A phenylalanine in a loop, just past a leucine-bearing helix, marks this site on the target, a ParA family protein from Gammaproteobacteria. The binder is a helical minibinder of 90 residues. All structures and binding outcomes here are computed predictions, not laboratory measurements.

Target sequence: MCVSATVCSKGGVGKTTSTANLGGLLADAGFRVLLIDLDSQPTLSSYYELSQPAPGGVYELLATDLVDLDQIISKTAIPNLDIVVSNDYRNQLQQLLLNAPNGRFRLIGLLDRFSDRYDAILKRI

Starting binder sequence: SARLDAMETILKQGEAFANSPNEDKAADALLLVNIVLNLIPKFVHDKDLRDDIFSRLDNILDDLEANPAADQAEAAYLRSRYNALYGAYN

Backbone model:
Amino acid sequence: MCVSATVCSKGGVGKTTSTANLGGLLADAGFRVLLIDLDSQPTLSSYYELSQPAPGGVYELLATDLVDLDQIISKTAIPNLDIVVSNDYRNQLQQLLLNAPNGRFRLIGLLDRFSDRYDAILKRI
Amino acid sequence: SARLDAMETILKQGEAFANSPNEDKAADALLLVNIVLNLIPKFVHDKDLRDDIFSRLDNILDDLEANPAADQAEAAYLRSRYNALYGAYN
């Protein structure tokens, strides 16, 4: 099973809006949706009121190997819609992914852990 | 059903965006293909509907592969996922 990253080089407003619109549409339709906000500017993360904020986010997801998913997945106020918030304010994850030879495979391997819990995983870069 | 209506909506958007010269719309079309490919095994069990969705994804991927505004490495990756999934059913 392979989930492709949403690649956005610049202009987060348009892609953030599209990711938010798609996530809401799918969640309203009854799909279990996880948003992963990989953008160092947390525009997507700012769209949502969190009913159950987690203490961690995307940094813990990608920078640590032994993450408890319940510590990084926040529940939004929208039913069926959860988010791993952007908390890479030092912009360190781009360097981690570029410098590690298996960086993209690390993300893909971690997303397998989500597949039992979610029907759709949307990533914002 | 609400799920199938949502899938129809995102397929229509992918069809509309796949040949756009706007990089953001082309990227959205790539995202929409990825989403639909992930949903087929779990939620699309009717063969006639599944065949229709595959035909539409094939057309969207054709347009993306011909579109200079679309990320061609991502399009190639999604084409390979399409081929693997299509082959699993046919």
């Amino acid at each position: 099973m392979c989930v492709s990253a949403t690649v956005c080089s610049k202009g987060g407003v348009g892609k953030t809006t599209s990711t938010a619109n798609l996530g809401g549409l799918l969640a309203d339709a009854g799909f279990r949706v996880l948003l992963i906000d990989l953008d160092s500017q947390p525009t997507l993360s700012s769209y949502y009121e969190l009913s159950q904020p987690a203490p961690g986010g995307v940094y813990e997801l990608l920078a640590t190997d032994l993450v408890d998913l319940d510590q990084i997945i926040s529940k939004t106020a929208i039913p069926n819609l959860d988010i791993v918030v952007s908390n890479d304010y030092r912009n360190q994850l781009q360097q981690l992914l570029l410098n590690a030879p298996n960086g993209r495979f690390r993300l893909i391997g971690l997303l397998d852990r989500f597949s039992d819990r979610y029907d759709a995983i949307l990533k914002r870069i | 059903s609400a799920r199938l209506d949502a899938m129809e909506t995102i397929l229509k958007q992918g069809e509309a965006f796949a040949n756009s010269p706007n990089e953001d719309k082309a990227a959205d079309a790539l995202l929409l293909v990825n989403i639909v490919l992930n949903l087929i095994p779990k939620f699309v069990h009717d063969k006639d509907l599944r065949d229709d969705i595959f035909s539409r994804l094939d057309n969207i991927l054709d347009d993306l592969e011909a579109n200079p505004a679309a990320d061609q490495a991502e399009a190639a990756y999604l084409r390979s996922r399409y081929n693997a999934l299509y082959g699993a059913y046919n």

Every edit is to a binder residue. Each variant is made from the running best, initially the starting binder, and compared with it.

Q: Leu39 and Phe43, in the binder's second helix, both rest against target Phe31 and Asp119. Should I expect Leu39 to Phe with Phe43 to Leu to leave binding intact, or change it?

A: Change it for the worse, by prediction. Both new residues touch target Phe31 but not Asp119, and Phe39 adds target Val3. Binder Lys42 also loses its salt bridge to Asp119. The swap preserves hydrophobicity, so shape probably matters here.

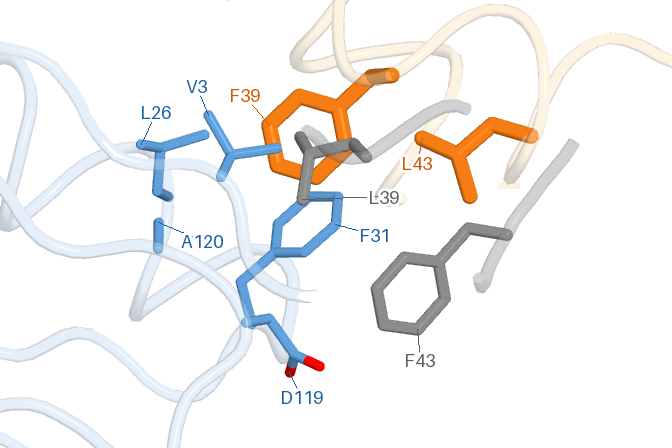
Leu39 to Phe and Phe43 to Leu, with old side chains gray, new ones orange, and target residues including Val3, Phe31 and Asp119 blue. In every panel, a dashed line is a polar contact in that particular model; some don't hold up in repeat predictions, and the text doesn't count them.

Q: Binder Asp24 touches target Lys15, and Leu39 touches target Phe31 and Asp119. Should Asp24 to Asn with Leu39 to Arg be considered a gain-of-binding variant?

A: No, it is predicted to lose binding heavily. No reliable bound arrangement emerges. A charge may be poorly tolerated against Phe31, even with Asp119 nearby, though neither edit is tested alone.

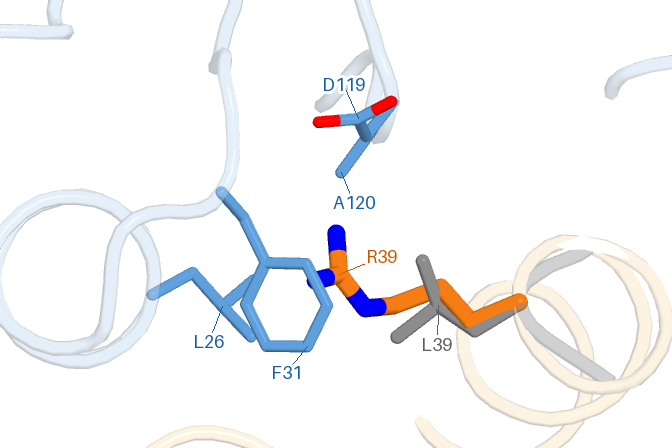
Leu39 to Arg, overlaid on the earlier pose, with target Leu26, Phe31 and Asp119.

Q: In the second helix, Asp28 hydrogen-bonds to target Ser18, and Asn38 grazes target Cys2 and Val3. What's the binding outcome of Asp28 to Thr with Asn38 to Gln?

A: A predicted improvement, making this the running best. The binder shifts, and its Ala27 replaces Asp24 against target Lys15. Thr28 keeps the Ser18 bond and adds packing there. Gln38 lies against target Ala120 and Ile121 and hydrogen-bonds to the Ile121 backbone. Its extra methylene plausibly brings that strand within reach, but either edit could supply the gain.

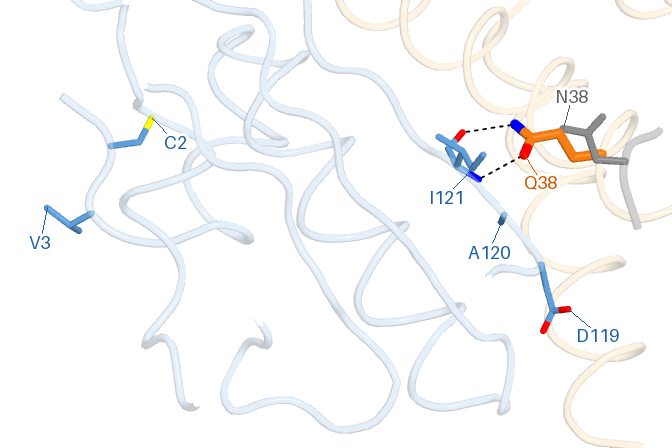
Asn38 to Gln, with target Cys2, Val3, Ala120 and Ile121.

Q: Ile10, in the first helix, touches target Leu26, while Leu39 meets target Phe31 and Asp119. Does Ile10 to Val with Leu39 to Arg make the binder bind better?

A: No, predicted binding is far worse, and the binder cannot be placed with confidence. Arg39 now accompanies a large loss with two different partner edits, making it the likelier cause.

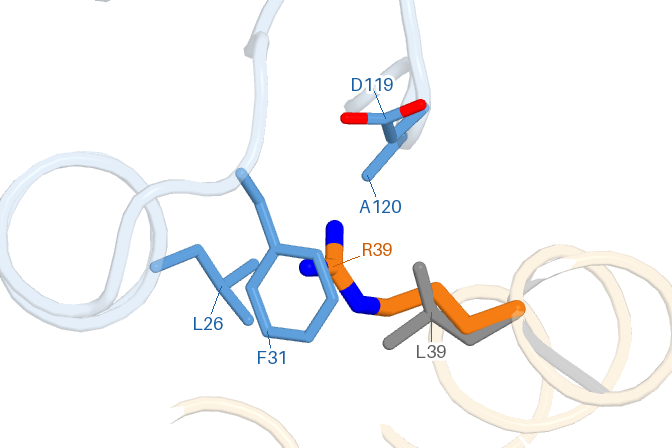
Leu39 to Arg, superimposed on the earlier pose, beside target Leu26, Phe31, Asp119 and Ala120.

Q: Binder Met7 brushes target Phe31, and Ala27 sits against target Lys15. How would you characterise the impact of Met7 to Gln with Ala27 to Gly on the bound state?

A: The modelled bound state is strongly destabilised. Neither new residue holds a contact, the pose moves, and binder Ile35 leaves target Leu26 and Leu122. Glycine may loosen the second helix, and polar glutamine may suit Phe31 less well.

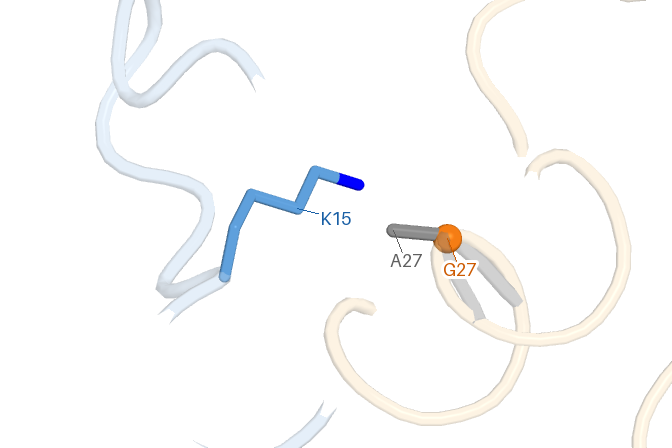
Ala27 to Gly near target Lys15, with the old binder overlaid on the new pose.

Q: Binder Gln38 bonds to the backbone of target Ile121, and Lys42 to that of target Ser115 and Tyr118, near the like-charged target Arg32. With Gln38 to Met and Lys42 to Leu, does the binder become less sticky?

A: Yes, it is predicted to be much less sticky, with no dependable pose. Neither new side chain can reproduce those hydrogen bonds. Losing the glutamine amide is a plausible cause, although this pair cannot establish that.

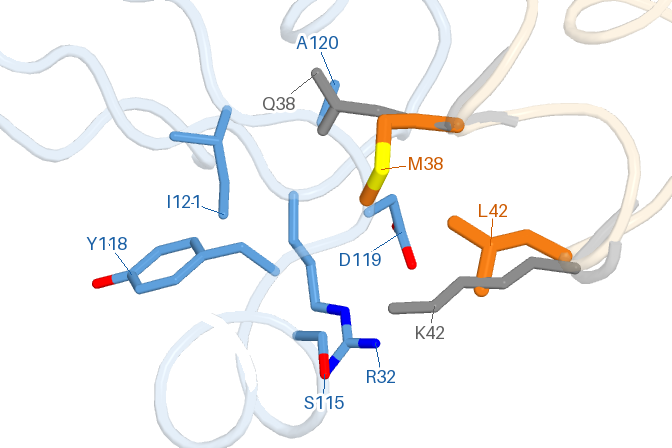
Gln38 to Met and Lys42 to Leu, overlaid on the earlier pose, with target Arg32, Ser115, Tyr118 and Ile121.

Q: Ala2, at the start of the first helix, touches target Ala29. Should I expect Ala2 to Gly to leave binding intact, or change it?

A: Change it, much for the worse in the prediction. Gly2 hardly reaches Ala29, the binder moves, and its Thr28 loses the bond to target Ser18. Removing one methyl group costs little surface, so a more flexible helix end may be the larger problem.

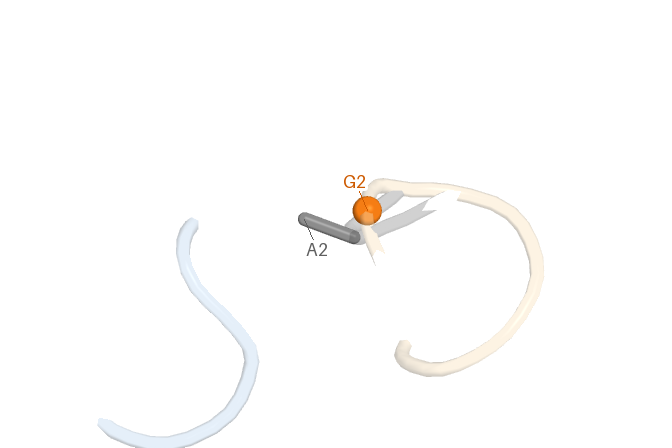
Ala2 to Gly, with the old binder overlaid on the new pose and no target residue close enough to draw.

Q: Binder Leu31 rests on target Leu22, and Gln38 engages target Ala120 and Ile121. Should Leu31 to Tyr with Gln38 to Met be considered a gain-of-binding variant?

A: No, computed binding falls sharply. Tyr31 reaches target Thr6, Val7, Leu22 and Leu122, but Met38 keeps only Ala120, and the shifted binder loses its bond to target Ser18. The bulky ring may displace the helix, while a second large loss involving Met38 suggests the amide matters.

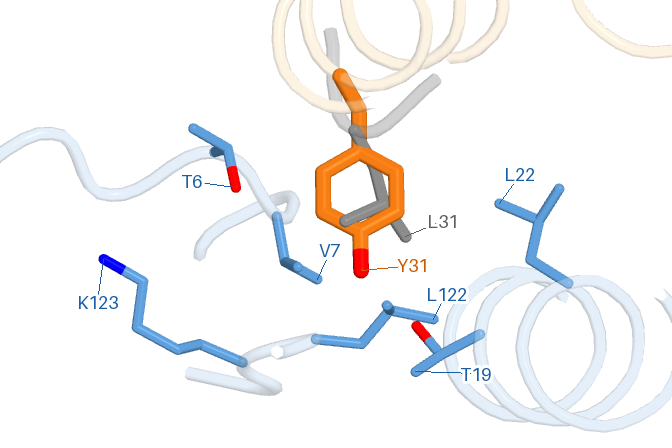
Leu31 to Tyr, with target Thr6, Val7, Leu22 and Leu122.

Q: Asn34, midway along the second helix, has no persistent target contact in the running best. What's the binding outcome of Asn34 to Asp?

A: An improvement in predicted binding, and the edit is carried forward. Asp34 forms a salt bridge with target Lys123, and binder Leu31 gains contact with target Thr19. The likely benefit is a complementary charge with almost no change in size.

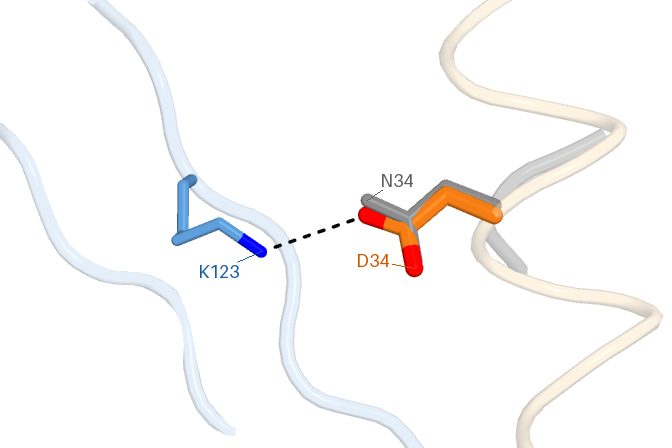
Asn34 to Asp, with target Lys123.

Q: Binder Arg3 bonds to the backbone of target Gly30 and leans on target Phe31, while Lys42 bonds to target Ser115 and Tyr118. Does Arg3 to Met with Lys42 to Arg make the binder bind better?

A: No, it is expected to bind far worse. In a shifted pose, Met3 keeps only Phe31, and Arg42 bonds instead to the backbone of target Cys2. Position 3 may prefer a positive side chain, or Arg42 may draw the binder out of place.

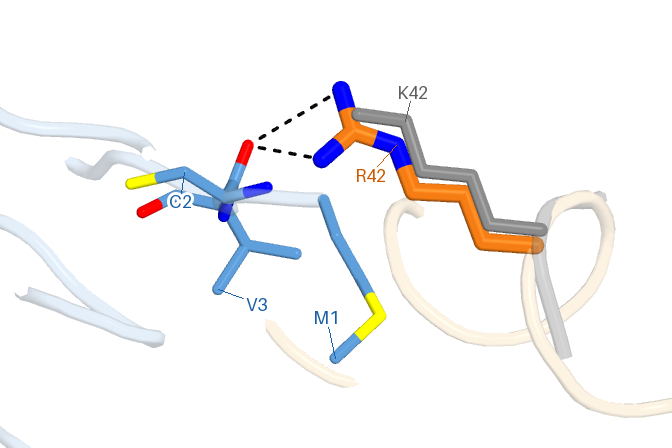
Lys42 to Arg near target Met1, Cys2 and Val3, with the old binder overlaid on the new pose.

Q: Binder Arg3 contacts target Gly30 and Phe31, and Leu32 touches target Leu22. How would you characterise the impact of Arg3 to Lys with Leu32 to Ile on the bound state?

A: The modelled bound state is stabilised, and both edits join the running best. Lys3 lies against Gly30 and Phe31 without the hydrogen bond, and Ile32 retains Leu22. Binder Met7 now settles on Phe31 and Ile10 on Leu22, while Ala2 leaves target Ala29. The first helix may be better seated, though neither edit can take sole credit.

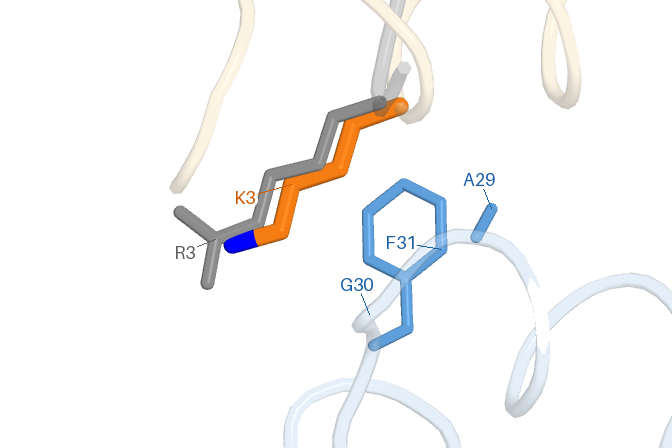
Arg3 to Lys, with target Ala29, Gly30 and Phe31.

Q: Binder Phe43 lies against target Phe31 and Asp119. With Phe43 to Tyr, does the binder become less sticky?

A: No, it is predicted to be about equally sticky, so Phe43 stays. Tyr43 keeps both contacts and adds a hydrogen bond to Asp119. That bond may only repay the cost of removing water from the two polar groups.

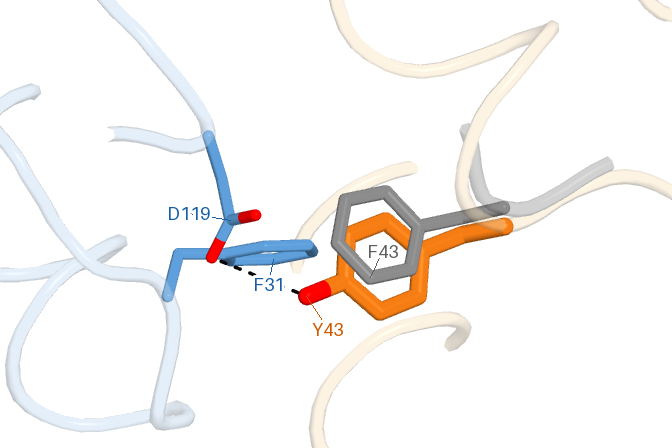
Phe43 to Tyr, with target Phe31 and Asp119.

Q: Binder Lys42 bonds to the backbone of target Ser115 and Tyr118, close to target Arg32. Should I expect Lys42 to Gly to leave binding intact, or change it?

A: Leave it essentially intact, by prediction, and the running best stands. Gly42 makes no lasting contact. Relief of repulsion from Arg32 may offset the lost bonds. This also points toward Met38 as the trouble in its earlier pairing with Leu42.

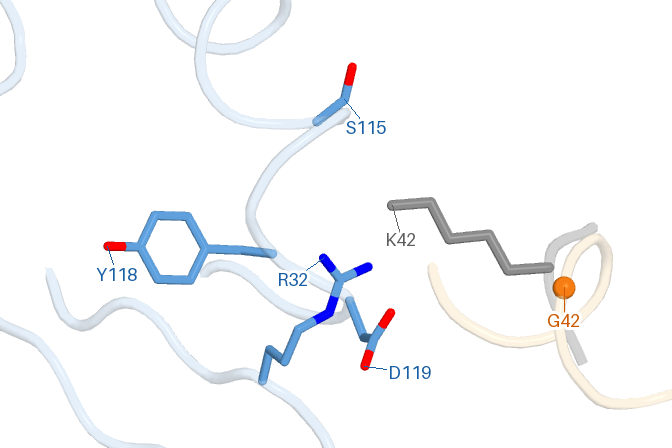
Lys42 to Gly, with target Arg32, Ser115, Tyr118 and Asp119.

Q: Binder Gln38 engages target Ala120 and Ile121, and Leu39 touches target Phe31 and Asp119. Should Gln38 to Ile with Leu39 to Lys be considered a gain-of-binding variant?

A: No, it suffers a large predicted loss, and no trustworthy pose is found. It removes the amide that bonds to the strand and puts a charge in a hydrophobic position. Earlier variants suggest either could be enough.

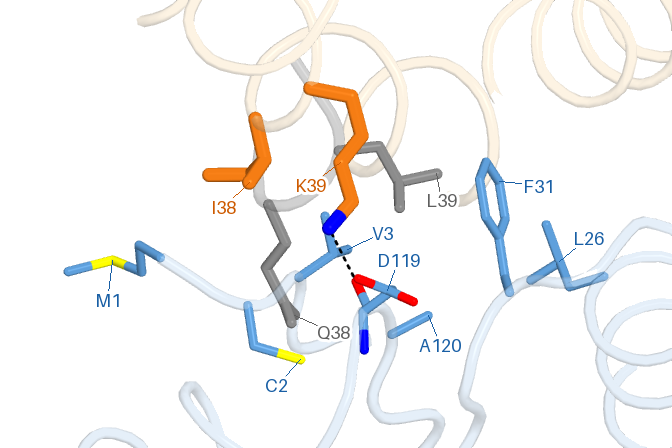
Gln38 to Ile and Leu39 to Lys, overlaid on the earlier pose, with target Leu26, Phe31, Asp119 and Ala120.

Q: Binder Thr28 touches and bonds to target Ser18, and Ile35 nestles among target Leu22, Leu26 and Leu122. What's the binding outcome of Thr28 to Glu with Ile35 to Val?

A: No meaningful shift is predicted, and neither edit is kept. Glu28 preserves both Ser18 interactions, while Val35 retains only Leu122. Both positions seem to allow some latitude, unless opposing effects cancel.

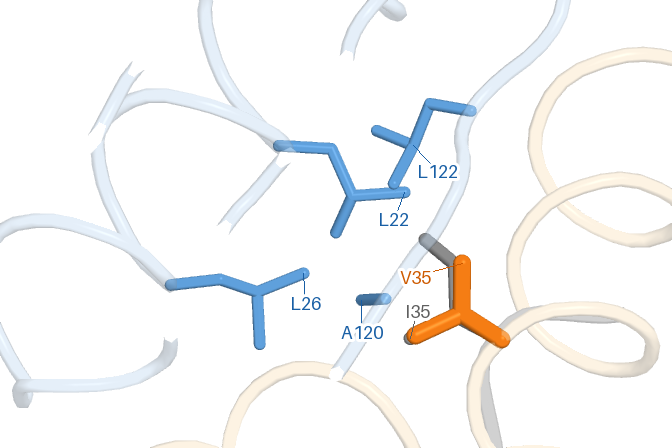
Ile35 to Val, with target Leu22, Leu26 and Leu122.

Q: Binder Lys3 lies along target Gly30 and Phe31. Does Lys3 to Ile make the binder bind better?

A: No, modelled binding is far worse. Ile3 only skims target Phe31 and Asp119, the pose changes, and binder Met7, Asp24 and Ala27 lose their contacts. A short, branched side chain probably cannot replace lysine's reach or charge at this loop.

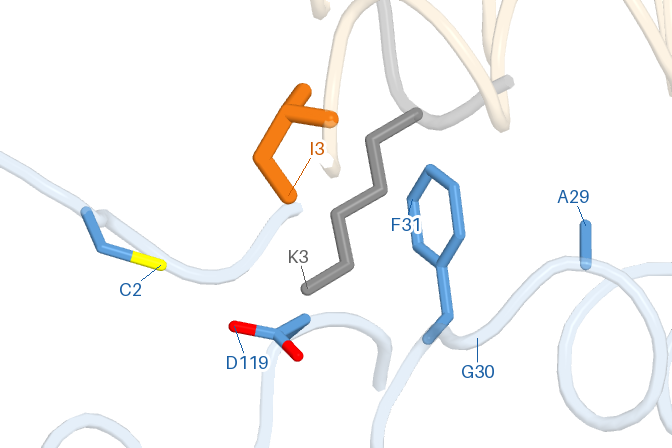
Lys3 to Ile, with target Gly30, Phe31 and Asp119.

Q: Binder Ile10 touches target Leu22, while Asp63, in the third helix, has no consistent target contact. How would you characterise the impact of Ile10 to Ala with Asp63 to Asn on the bound state?

A: The computed bound state is about as stable as before, and the edits are not retained. Ala10 merely grazes target Leu22 and Leu25, and Asn63 remains unengaged. Binder Ala2 regains target Ala29, and Ala6 and Thr9 meet target Leu25, which may compensate.

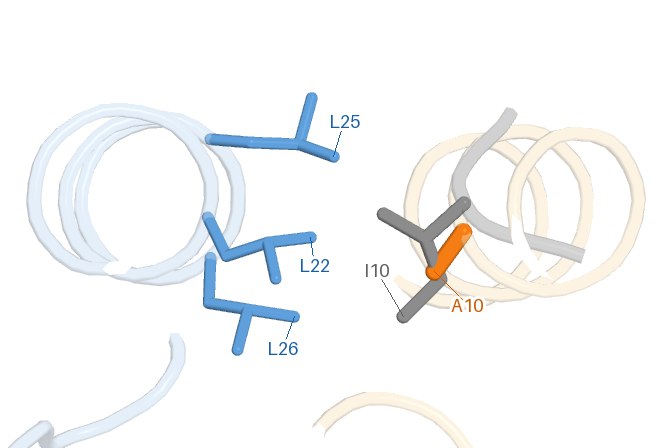
Ile10 to Ala, with target Leu22, Leu25 and Leu26.

The best design overall carries Arg3 to Lys, Asp28 to Thr, Leu32 to Ile, Asn34 to Asp and Asn38 to Gln. Its predicted binding is far better than the starting binder's, and its interface is modelled with confidence.

Final binder sequence: SAKLDAMETILKQGEAFANSPNEDKAATALLIVDIVLQLIPKFVHDKDLRDDIFSRLDNILDDLEANPAADQAEAAYLRSRYNALYGAYN

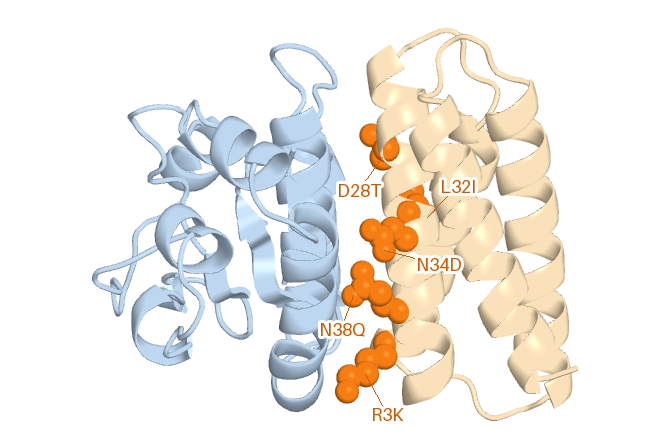
The whole final complex, with the target pale blue, the binder pale orange and side chains that differ from the start as orange spheres.

The predictions favor a binder whose second helix presents a hydrophobic face, with Leu31, Ile32 and Ile35 against the patch of target Leu22, Leu26 and Leu122, and with Leu39 and an aromatic residue at 43 against target Phe31. Polar partners border this face: a hydrogen-bonding side chain at 28 for target Ser18, aspartate at 34 for target Lys123, and glutamine at 38 for the backbone of target Ile121. Only Asp34 shows its benefit as a lone edit. In the first helix, the predictions favor alanine at 2 and a long, positive side chain at 3 beside target Gly30 and Phe31, while binder positions 10 and 42 tolerate smaller residues.

They disfavor glycine at 2 and isoleucine at 3. On the less certain evidence of paired edits, they also disfavor a positive charge at 39, a hydrophobic replacement for Gln38, swapping Leu39 and Phe43, tyrosine at 31, and glutamine at 7 combined with glycine at 27.